The target is a DUF2913 domain-containing protein from bacteria, and the binder is a nanobody, a single antibody domain of 125 residues that reaches its target mainly through three loops, CDR1, CDR2 and CDR3. Both chains are numbered sequentially as shown, not by an antibody numbering scheme.

Target sequence: MSDITYNQAVLEFAIAGLEALSEASAKSSSVRTPAAESHFLCSWMVTALKQRTFSKLVADDLTLWIRQGRSMGAGAELKMLLEKIKAQYSYISDKQAGLGQSLNAMLTELEGQEWIVITDQEVTKKLKLDSDGCNSLVISDEQYSQRIEGDEIIKPITLYVRADETEFAQIAYRHDLLLSPGNKKSSLIKHHKAYQVWPKNLQPALTILQAL

Starting design: QVQLQESGGGLVQPGGSLRLSCAASGFTSSIYAVGWFRQAPGKEREFVAASDWSGTATNYADSVKGRFTISTDNAKNTVYLQMNSLNSGDTAVYYCAARLRPRGSARSAEYYDYWGQGTQVTVSS

The structures and the changes in binding described here all come from a predictive model; nothing has been tested at the bench. The starting design has no reliable placement on the target, so its contacts cannot be listed. Its CDR3 is long and rich in arginine, its CDR2 carries small polar residues around an aspartate, and its CDR1 includes a tyrosine. Each candidate below is compared with the working design, the best version so far, which begins as this starting sequence.

## Candidate 1: R101T

R101T replaces an arginine in the binder's CDR3 with threonine, and predicted affinity falls. The working design keeps Arg101. Neither version is placed with confidence, so no contact can be blamed. Threonine is much shorter and uncharged, and the loss of a long polar side chain may be what hurts.

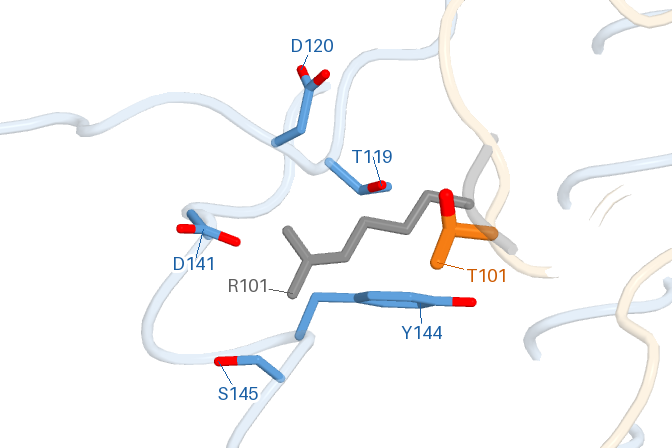
R101T in the binder, with the old side chain in gray, the new one in orange and target residues Thr119, Asp120, Asp141, Tyr144 and Ser145 in blue. Throughout, dashed lines are the polar contacts of just the one model drawn; the description keeps to bonds found in a majority of the models.

## Candidate 2: S51N

In CDR2, S51N exchanges one small polar residue for a slightly larger one. Predicted affinity is essentially unchanged, and Ser51 stays. With no dependable pose on either side, the contacts offer no explanation; the modest result may simply reflect that both side chains are polar and uncharged.

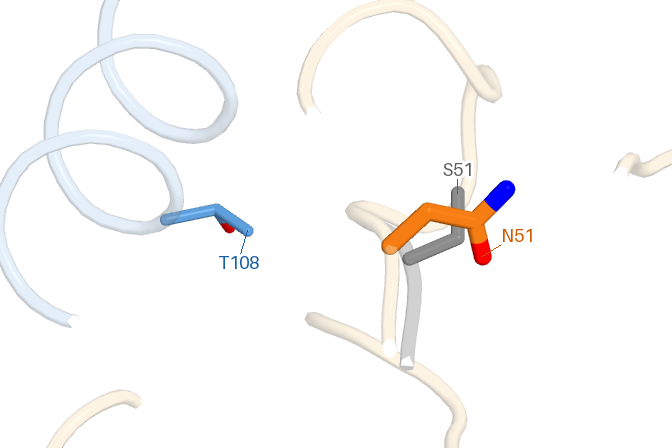
S51N in the binder's CDR2, drawn with target residue Thr108.

## Candidate 3: S54I

S54I puts a greasy, branched side chain where CDR2 has a small hydroxyl. Predicted affinity holds about level, so the working design is not altered. The model gives no trustworthy contacts for Ser54 or Ile54. The result suggests that added hydrophobic bulk is tolerated here without being rewarded.

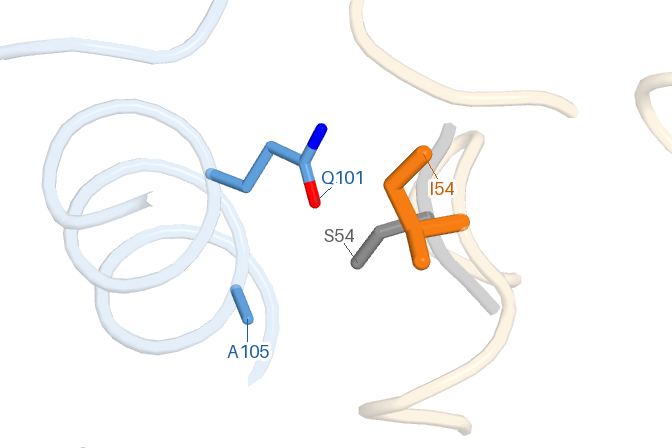
S54I in the binder's CDR2, drawn with target residues Gln101 and Ala105.

## Candidate 4: P102Y

With P102Y, a CDR3 proline becomes tyrosine and predicted affinity drops. Pro102 remains in the working design. Proline is compact and stiffens the backbone, while tyrosine is large and leaves the chain freer, so a change in loop shape is a possible cause. The uncertain poses cannot confirm it.

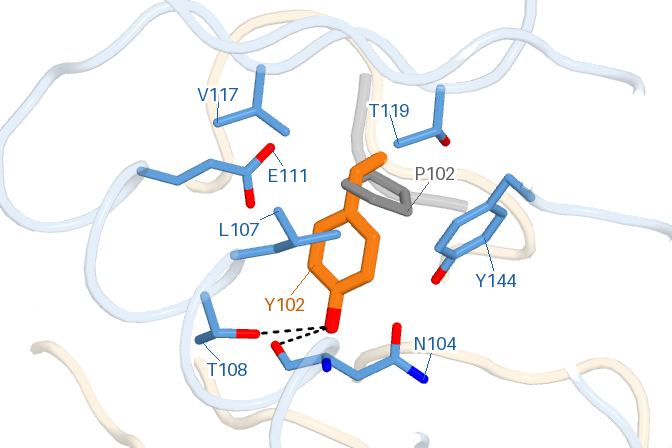
P102Y in the binder's CDR3, drawn with target residues Asn104, Leu107, Thr108, Glu111, Val117, Thr119 and Tyr144.

## Candidate 5: G104R

G104R adds a long, positively charged side chain at a CDR3 position that had none. The predicted affinity is lower, and Gly104 is retained. Glycine gives a loop both flexibility and room, and losing either could be costly. That is an inference from size alone, since neither pose is reliable.

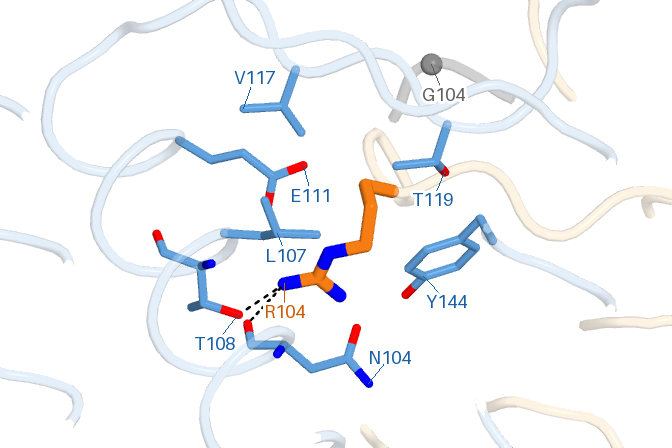
G104R, with the old binder laid onto the new pose, drawn with target residues Asn104, Leu107, Thr108, Glu111, Val117, Thr119 and Tyr144.

## Candidate 6: R103E

R103E reverses the charge at a CDR3 position, from positive to negative. Predicted affinity falls, and the working design goes forward with Arg103. No confident contacts are available before or after. The likeliest reading is that a negative charge is unwelcome at this point in the loop.

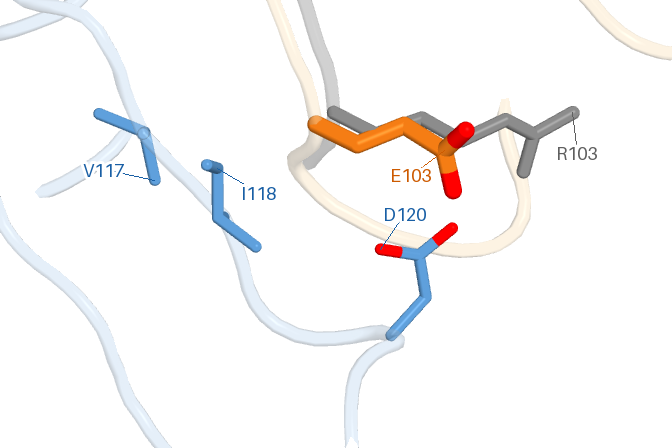
R103E in the binder's CDR3, drawn with target residues Val117, Ile118 and Asp120.

## Candidate 7: R103H

The same position is tried with histidine in R103H, and this time predicted affinity barely moves. Arg103 is still the residue carried forward. Histidine is shorter than arginine and often neutral, so a full positive charge does not seem essential here. The contacts remain too uncertain to say more.

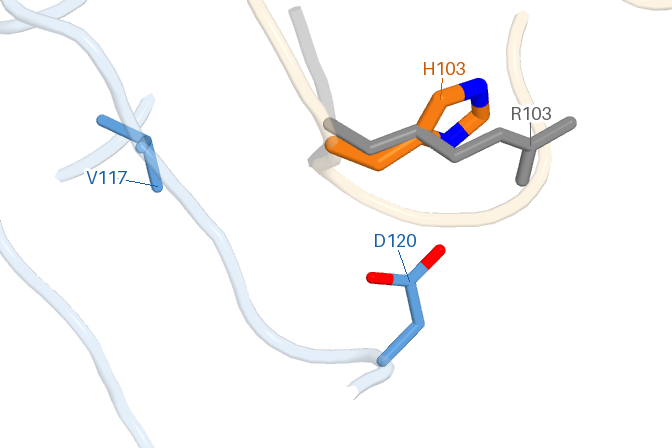
R103H in the binder's CDR3, drawn with target residues Val117 and Asp120.

## Candidate 8: S54A

S54A trims the CDR2 serine to alanine, removing its hydroxyl. There is no clear change in predicted affinity, and Ser54 stays in place. Although no contact can be read from the poses, the result suggests that this hydroxyl contributes little.

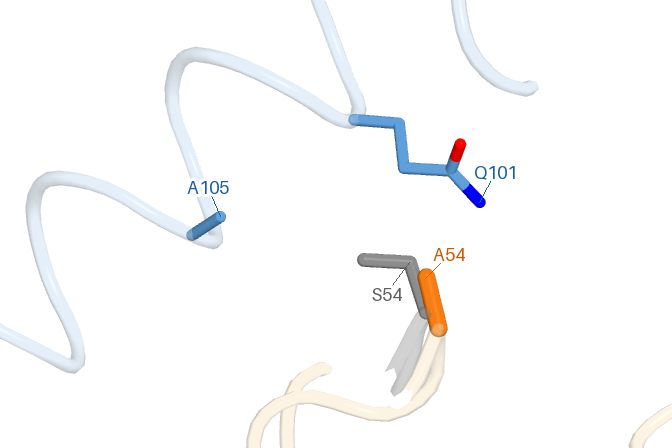
S54A in the binder's CDR2, drawn with target residues Gln101 and Ala105.

## Candidate 9: S54F

S54F places a large aromatic ring at the same CDR2 position. Predicted affinity again stays about where it was, and the working design is unchanged. Small, branched and aromatic side chains all give similar results here, which fits a position with room around it and little influence on binding, though the poses are not firm enough to show this.

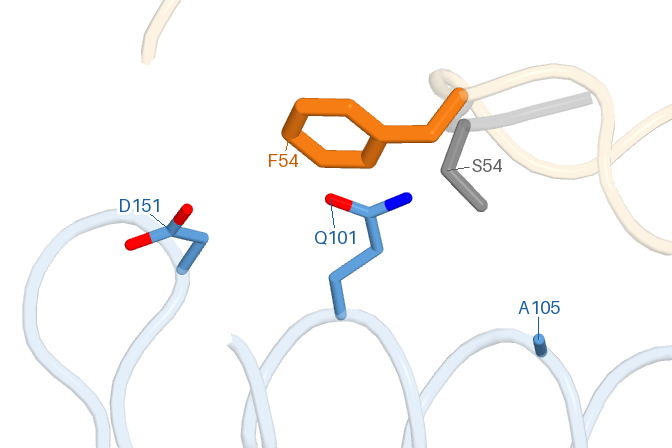
S54F in the binder's CDR2, drawn with target residues Gln101, Ala105 and Asp151.

## Candidate 10: Y32E

In CDR1, Y32E trades an aromatic residue for an acidic one, and predicted affinity falls. Tyr32 is kept. The mutation removes a ring that can pack and a hydroxyl that can hydrogen-bond, and adds a negative charge; any of these could be responsible. Without a confident pose, they cannot be separated.

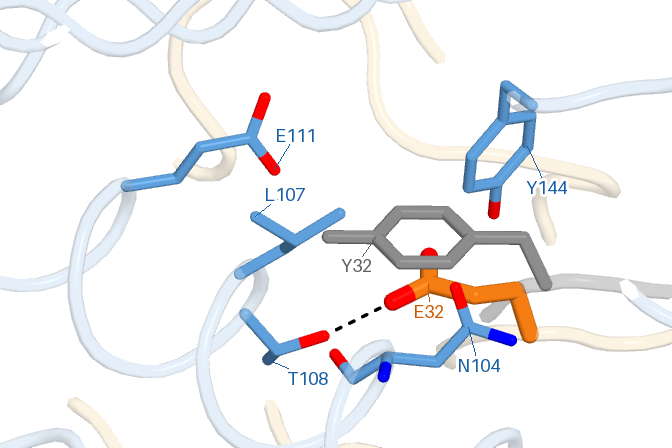
Y32E in the binder's CDR1, drawn with target residues Asn104, Leu107, Thr108, Glu111 and Tyr144.

## Candidate 11: D52V

D52V replaces the CDR2 aspartate with valine, a side chain of similar size but without charge or polarity. Predicted affinity declines, so Asp52 stays. The change in charge is the plainest difference between the two residues and may underlie the loss, but no reliable contact shows what Asp52 does.

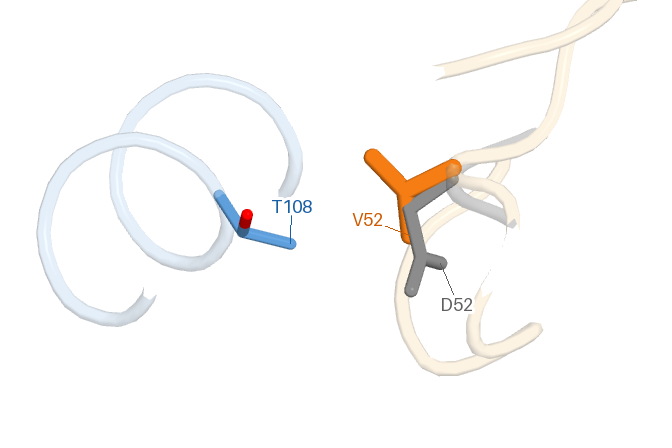
D52V, with the old binder laid onto the new pose, drawn with target residue Thr108.

## Candidate 12: A57S

A57S adds a single hydroxyl to a small CDR2 side chain, and predicted affinity rises sharply. The mutation is carried forward, so the working design now has Ser57.

The model also settles on a pose it can support. In it, the Ser57 side chain hydrogen-bonds to the backbone of the target's Ala105 and packs against Ala105, Thr108 and Glu109, all on a helix. Alanine cannot make a side-chain hydrogen bond, so the new hydroxyl probably accounts for part of the gain. How Ala57 sat is unknown, which leaves the comparison incomplete.

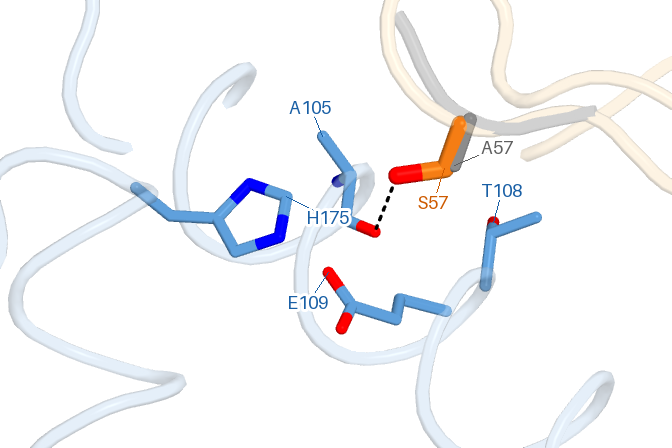
A57S in the binder's CDR2, drawn with target residues Ala105, Thr108, Glu109 and His175.

## Candidate 13: S57V

S57V keeps a fairly small side chain at the same position but takes the hydroxyl away. Predicted affinity falls steeply, and Ser57 is retained.

Val57 still packs against the target's Ala105, Thr108 and Glu109, but the hydrogen bond to the Ala105 backbone is gone. Since the packing survives, the missing hydrogen bond is the likeliest reason for the loss. It is not the only change: in CDR3, Arg101 gives up a hydrogen bond to the target's Ser145, gains one to the backbone of Thr119 and newly packs against Asp120.

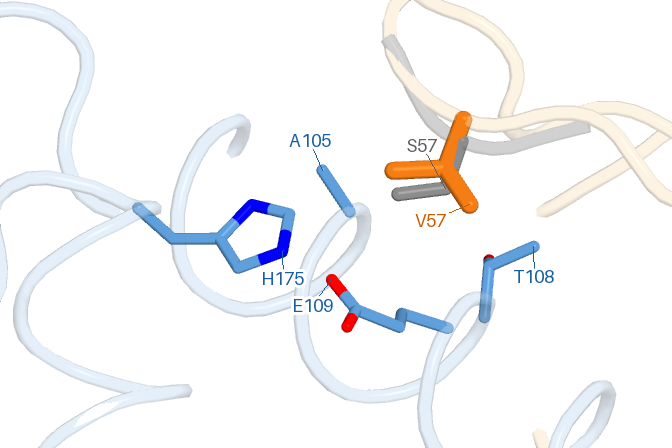
S57V in the binder's CDR2, drawn with target residues Ala105, Thr108, Glu109 and His175.

## Candidate 14: R103K

R103K swaps one positively charged CDR3 residue for another, with almost no effect on predicted affinity. The working design keeps Arg103.

Arg103 packs against the target's Asp120, a loop residue. Lys103 does the same and also forms a salt bridge with it, while the neighbouring Arg101 gains a hydrogen bond to the backbone of Thr119. These added contacts bring no visible benefit, and the contacts do not explain why. Keeping the positive charge next to an acidic residue at least fits the lack of harm.

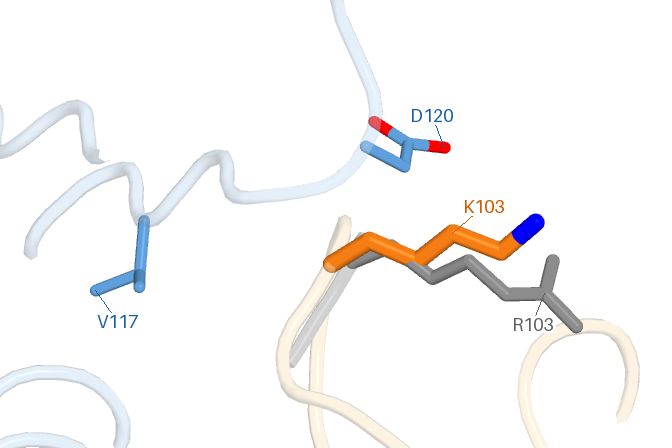
R103K in the binder's CDR3, drawn with target residues Val117 and Asp120.

## Candidate 15: D52T

D52T returns to the CDR2 aspartate, now with an uncharged hydroxyl residue in its place. Predicted affinity falls heavily, and Asp52 stays.

In the working design, Asp52 packs against the target's Ala105 and Thr108. Thr52 has no lasting contact with the target, and the whole binder takes up a different pose. Threonine is close to aspartate in size, so the loss of negative charge may matter, but the contacts show no charged partner for Asp52 and the shifted pose blurs the cause.

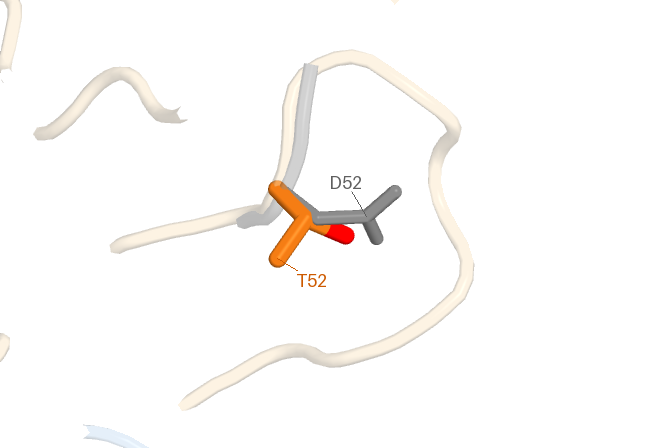
D52T, with the old binder laid onto the new pose; no target residue is close enough to be drawn.

## Candidate 16: D52W

D52W tests a large aromatic residue at the same point in CDR2. Predicted affinity drops here too, and the working design does not change.

Asp52's packing on the target's Ala105 and Thr108 is replaced by a hydrogen bond to Asp120 and packing against that same residue, again in a different pose. Tryptophan therefore finds contacts of its own, but they do not make up for what is lost. Its bulk may be hard to fit where the small aspartate sits.

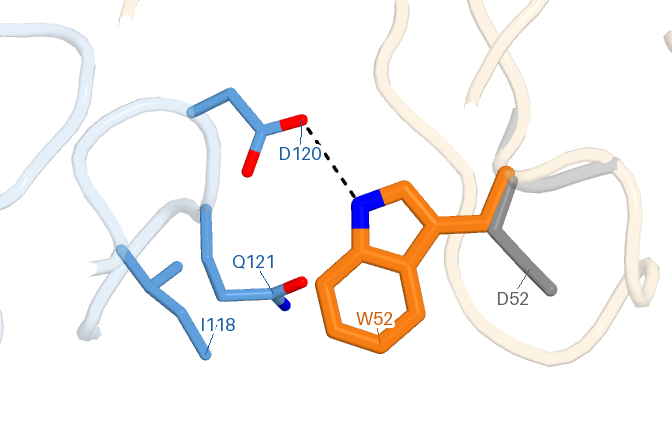
D52W, with the old binder laid onto the new pose, drawn with target residues Ile118, Asp120 and Gln121.

## Candidate 17: R101Q

R101Q turns a charged CDR3 residue into a neutral one that is still long and polar. Predicted affinity rises plainly, and the mutation joins A57S in the working design.

Arg101 forms a salt bridge with the target's Asp141, packs against Tyr144 and hydrogen-bonds to Ser145. Gln101 keeps hold of Asp141 through a hydrogen bond and still packs against Tyr144. It gives up Ser145, but its side chain gains a hydrogen bond to the backbone of Thr119 and packs against Thr119 and Asp120. Glutamine's polar, uncharged end seems to suit this mixed surface, enough to offset the lost salt bridge.

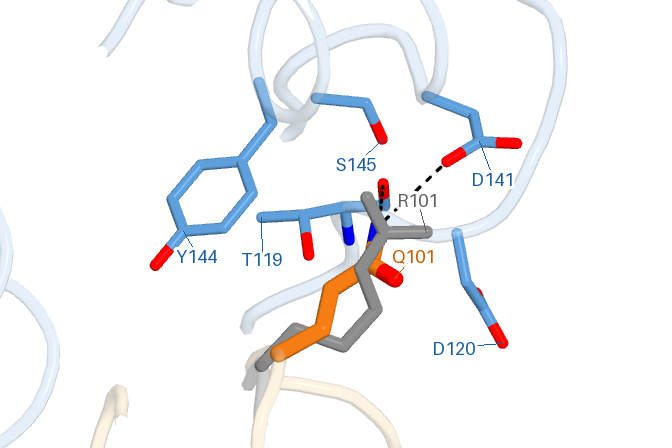
R101Q in the binder's CDR3, drawn with target residues Thr119, Asp120, Asp141, Tyr144 and Ser145.

## Candidate 18: R99K

R99K preserves the positive charge at the start of CDR3, yet predicted affinity falls severely. Arg99 remains.

Both residues form a salt bridge with the target's Glu111, so the charge pairing itself is not lost. Around it the loop shifts: Pro102 stops packing on Val117 and packs on Leu107 instead, while the backbones of Arg103 and Gly104 gain hydrogen bonds to Glu111 and to the backbone of Val117. These contacts do not account for so large a loss. Arginine's broader charged group may hold the loop better than lysine's, but that is only a suggestion.

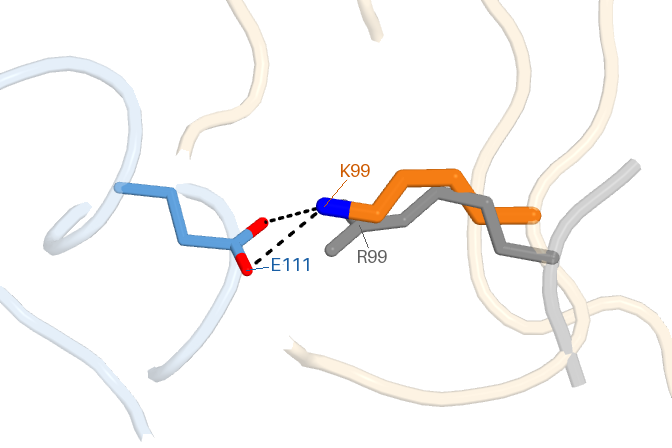
R99K in the binder's CDR3, drawn with target residue Glu111.

## The final design

The best design overall is the starting sequence with A57S + R101Q. Its predicted affinity is far above that of the starting design, and its interface is modelled with moderate confidence.

Final design: QVQLQESGGGLVQPGGSLRLSCAASGFTSSIYAVGWFRQAPGKEREFVAASDWSGTSTNYADSVKGRFTISTDNAKNTVYLQMNSLNSGDTAVYYCAARLQPRGSARSAEYYDYWGQGTQVTVSS

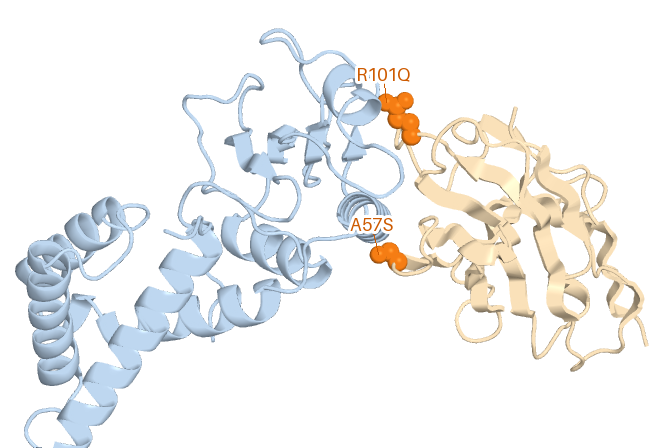
The whole final complex, with the target in pale blue, the binder in pale orange and the side chains that differ from the start as orange spheres.

## What this target wants from a binder

The predicted interface centres on the target's helix from Gln101 to Gly112, with the neighbouring strand and loop from Val117 to Asp120 and a second helix around Asp141 and Tyr144.

Against the first helix, the predictions favor a small hydroxyl residue at binder position 57. Serine reaches the Ala105 backbone there; valine keeps the packing but not the hydrogen bond, and does far worse. Position 52 favors aspartate: valine, threonine and tryptophan all lower predicted affinity, though the reason is unsettled. Tyr32 packs on Asn104, Leu107 and Glu111 and hydrogen-bonds to Thr108 and Glu111, so an acidic replacement, which would also face Glu111, is best avoided.

In CDR3, position 99 favors arginine facing Glu111, and matching the charge with lysine is not enough. Position 101 favors a long, polar side chain: glutamine does better than arginine, while short threonine does worse than arginine in the original background. Position 103, beside Asp120, accepts arginine, lysine or histidine but not glutamate. Pro102 packs on Val117, Thr119 and Tyr144 and its backbone bonds to Thr119, so it is worth keeping, as is the bare glycine at 104; only one replacement was tried at each.

Positions 51 and 54 leave more freedom. The changes tried there make little difference, but all were judged before a confident pose existed, so that tolerance is less certain in the final design.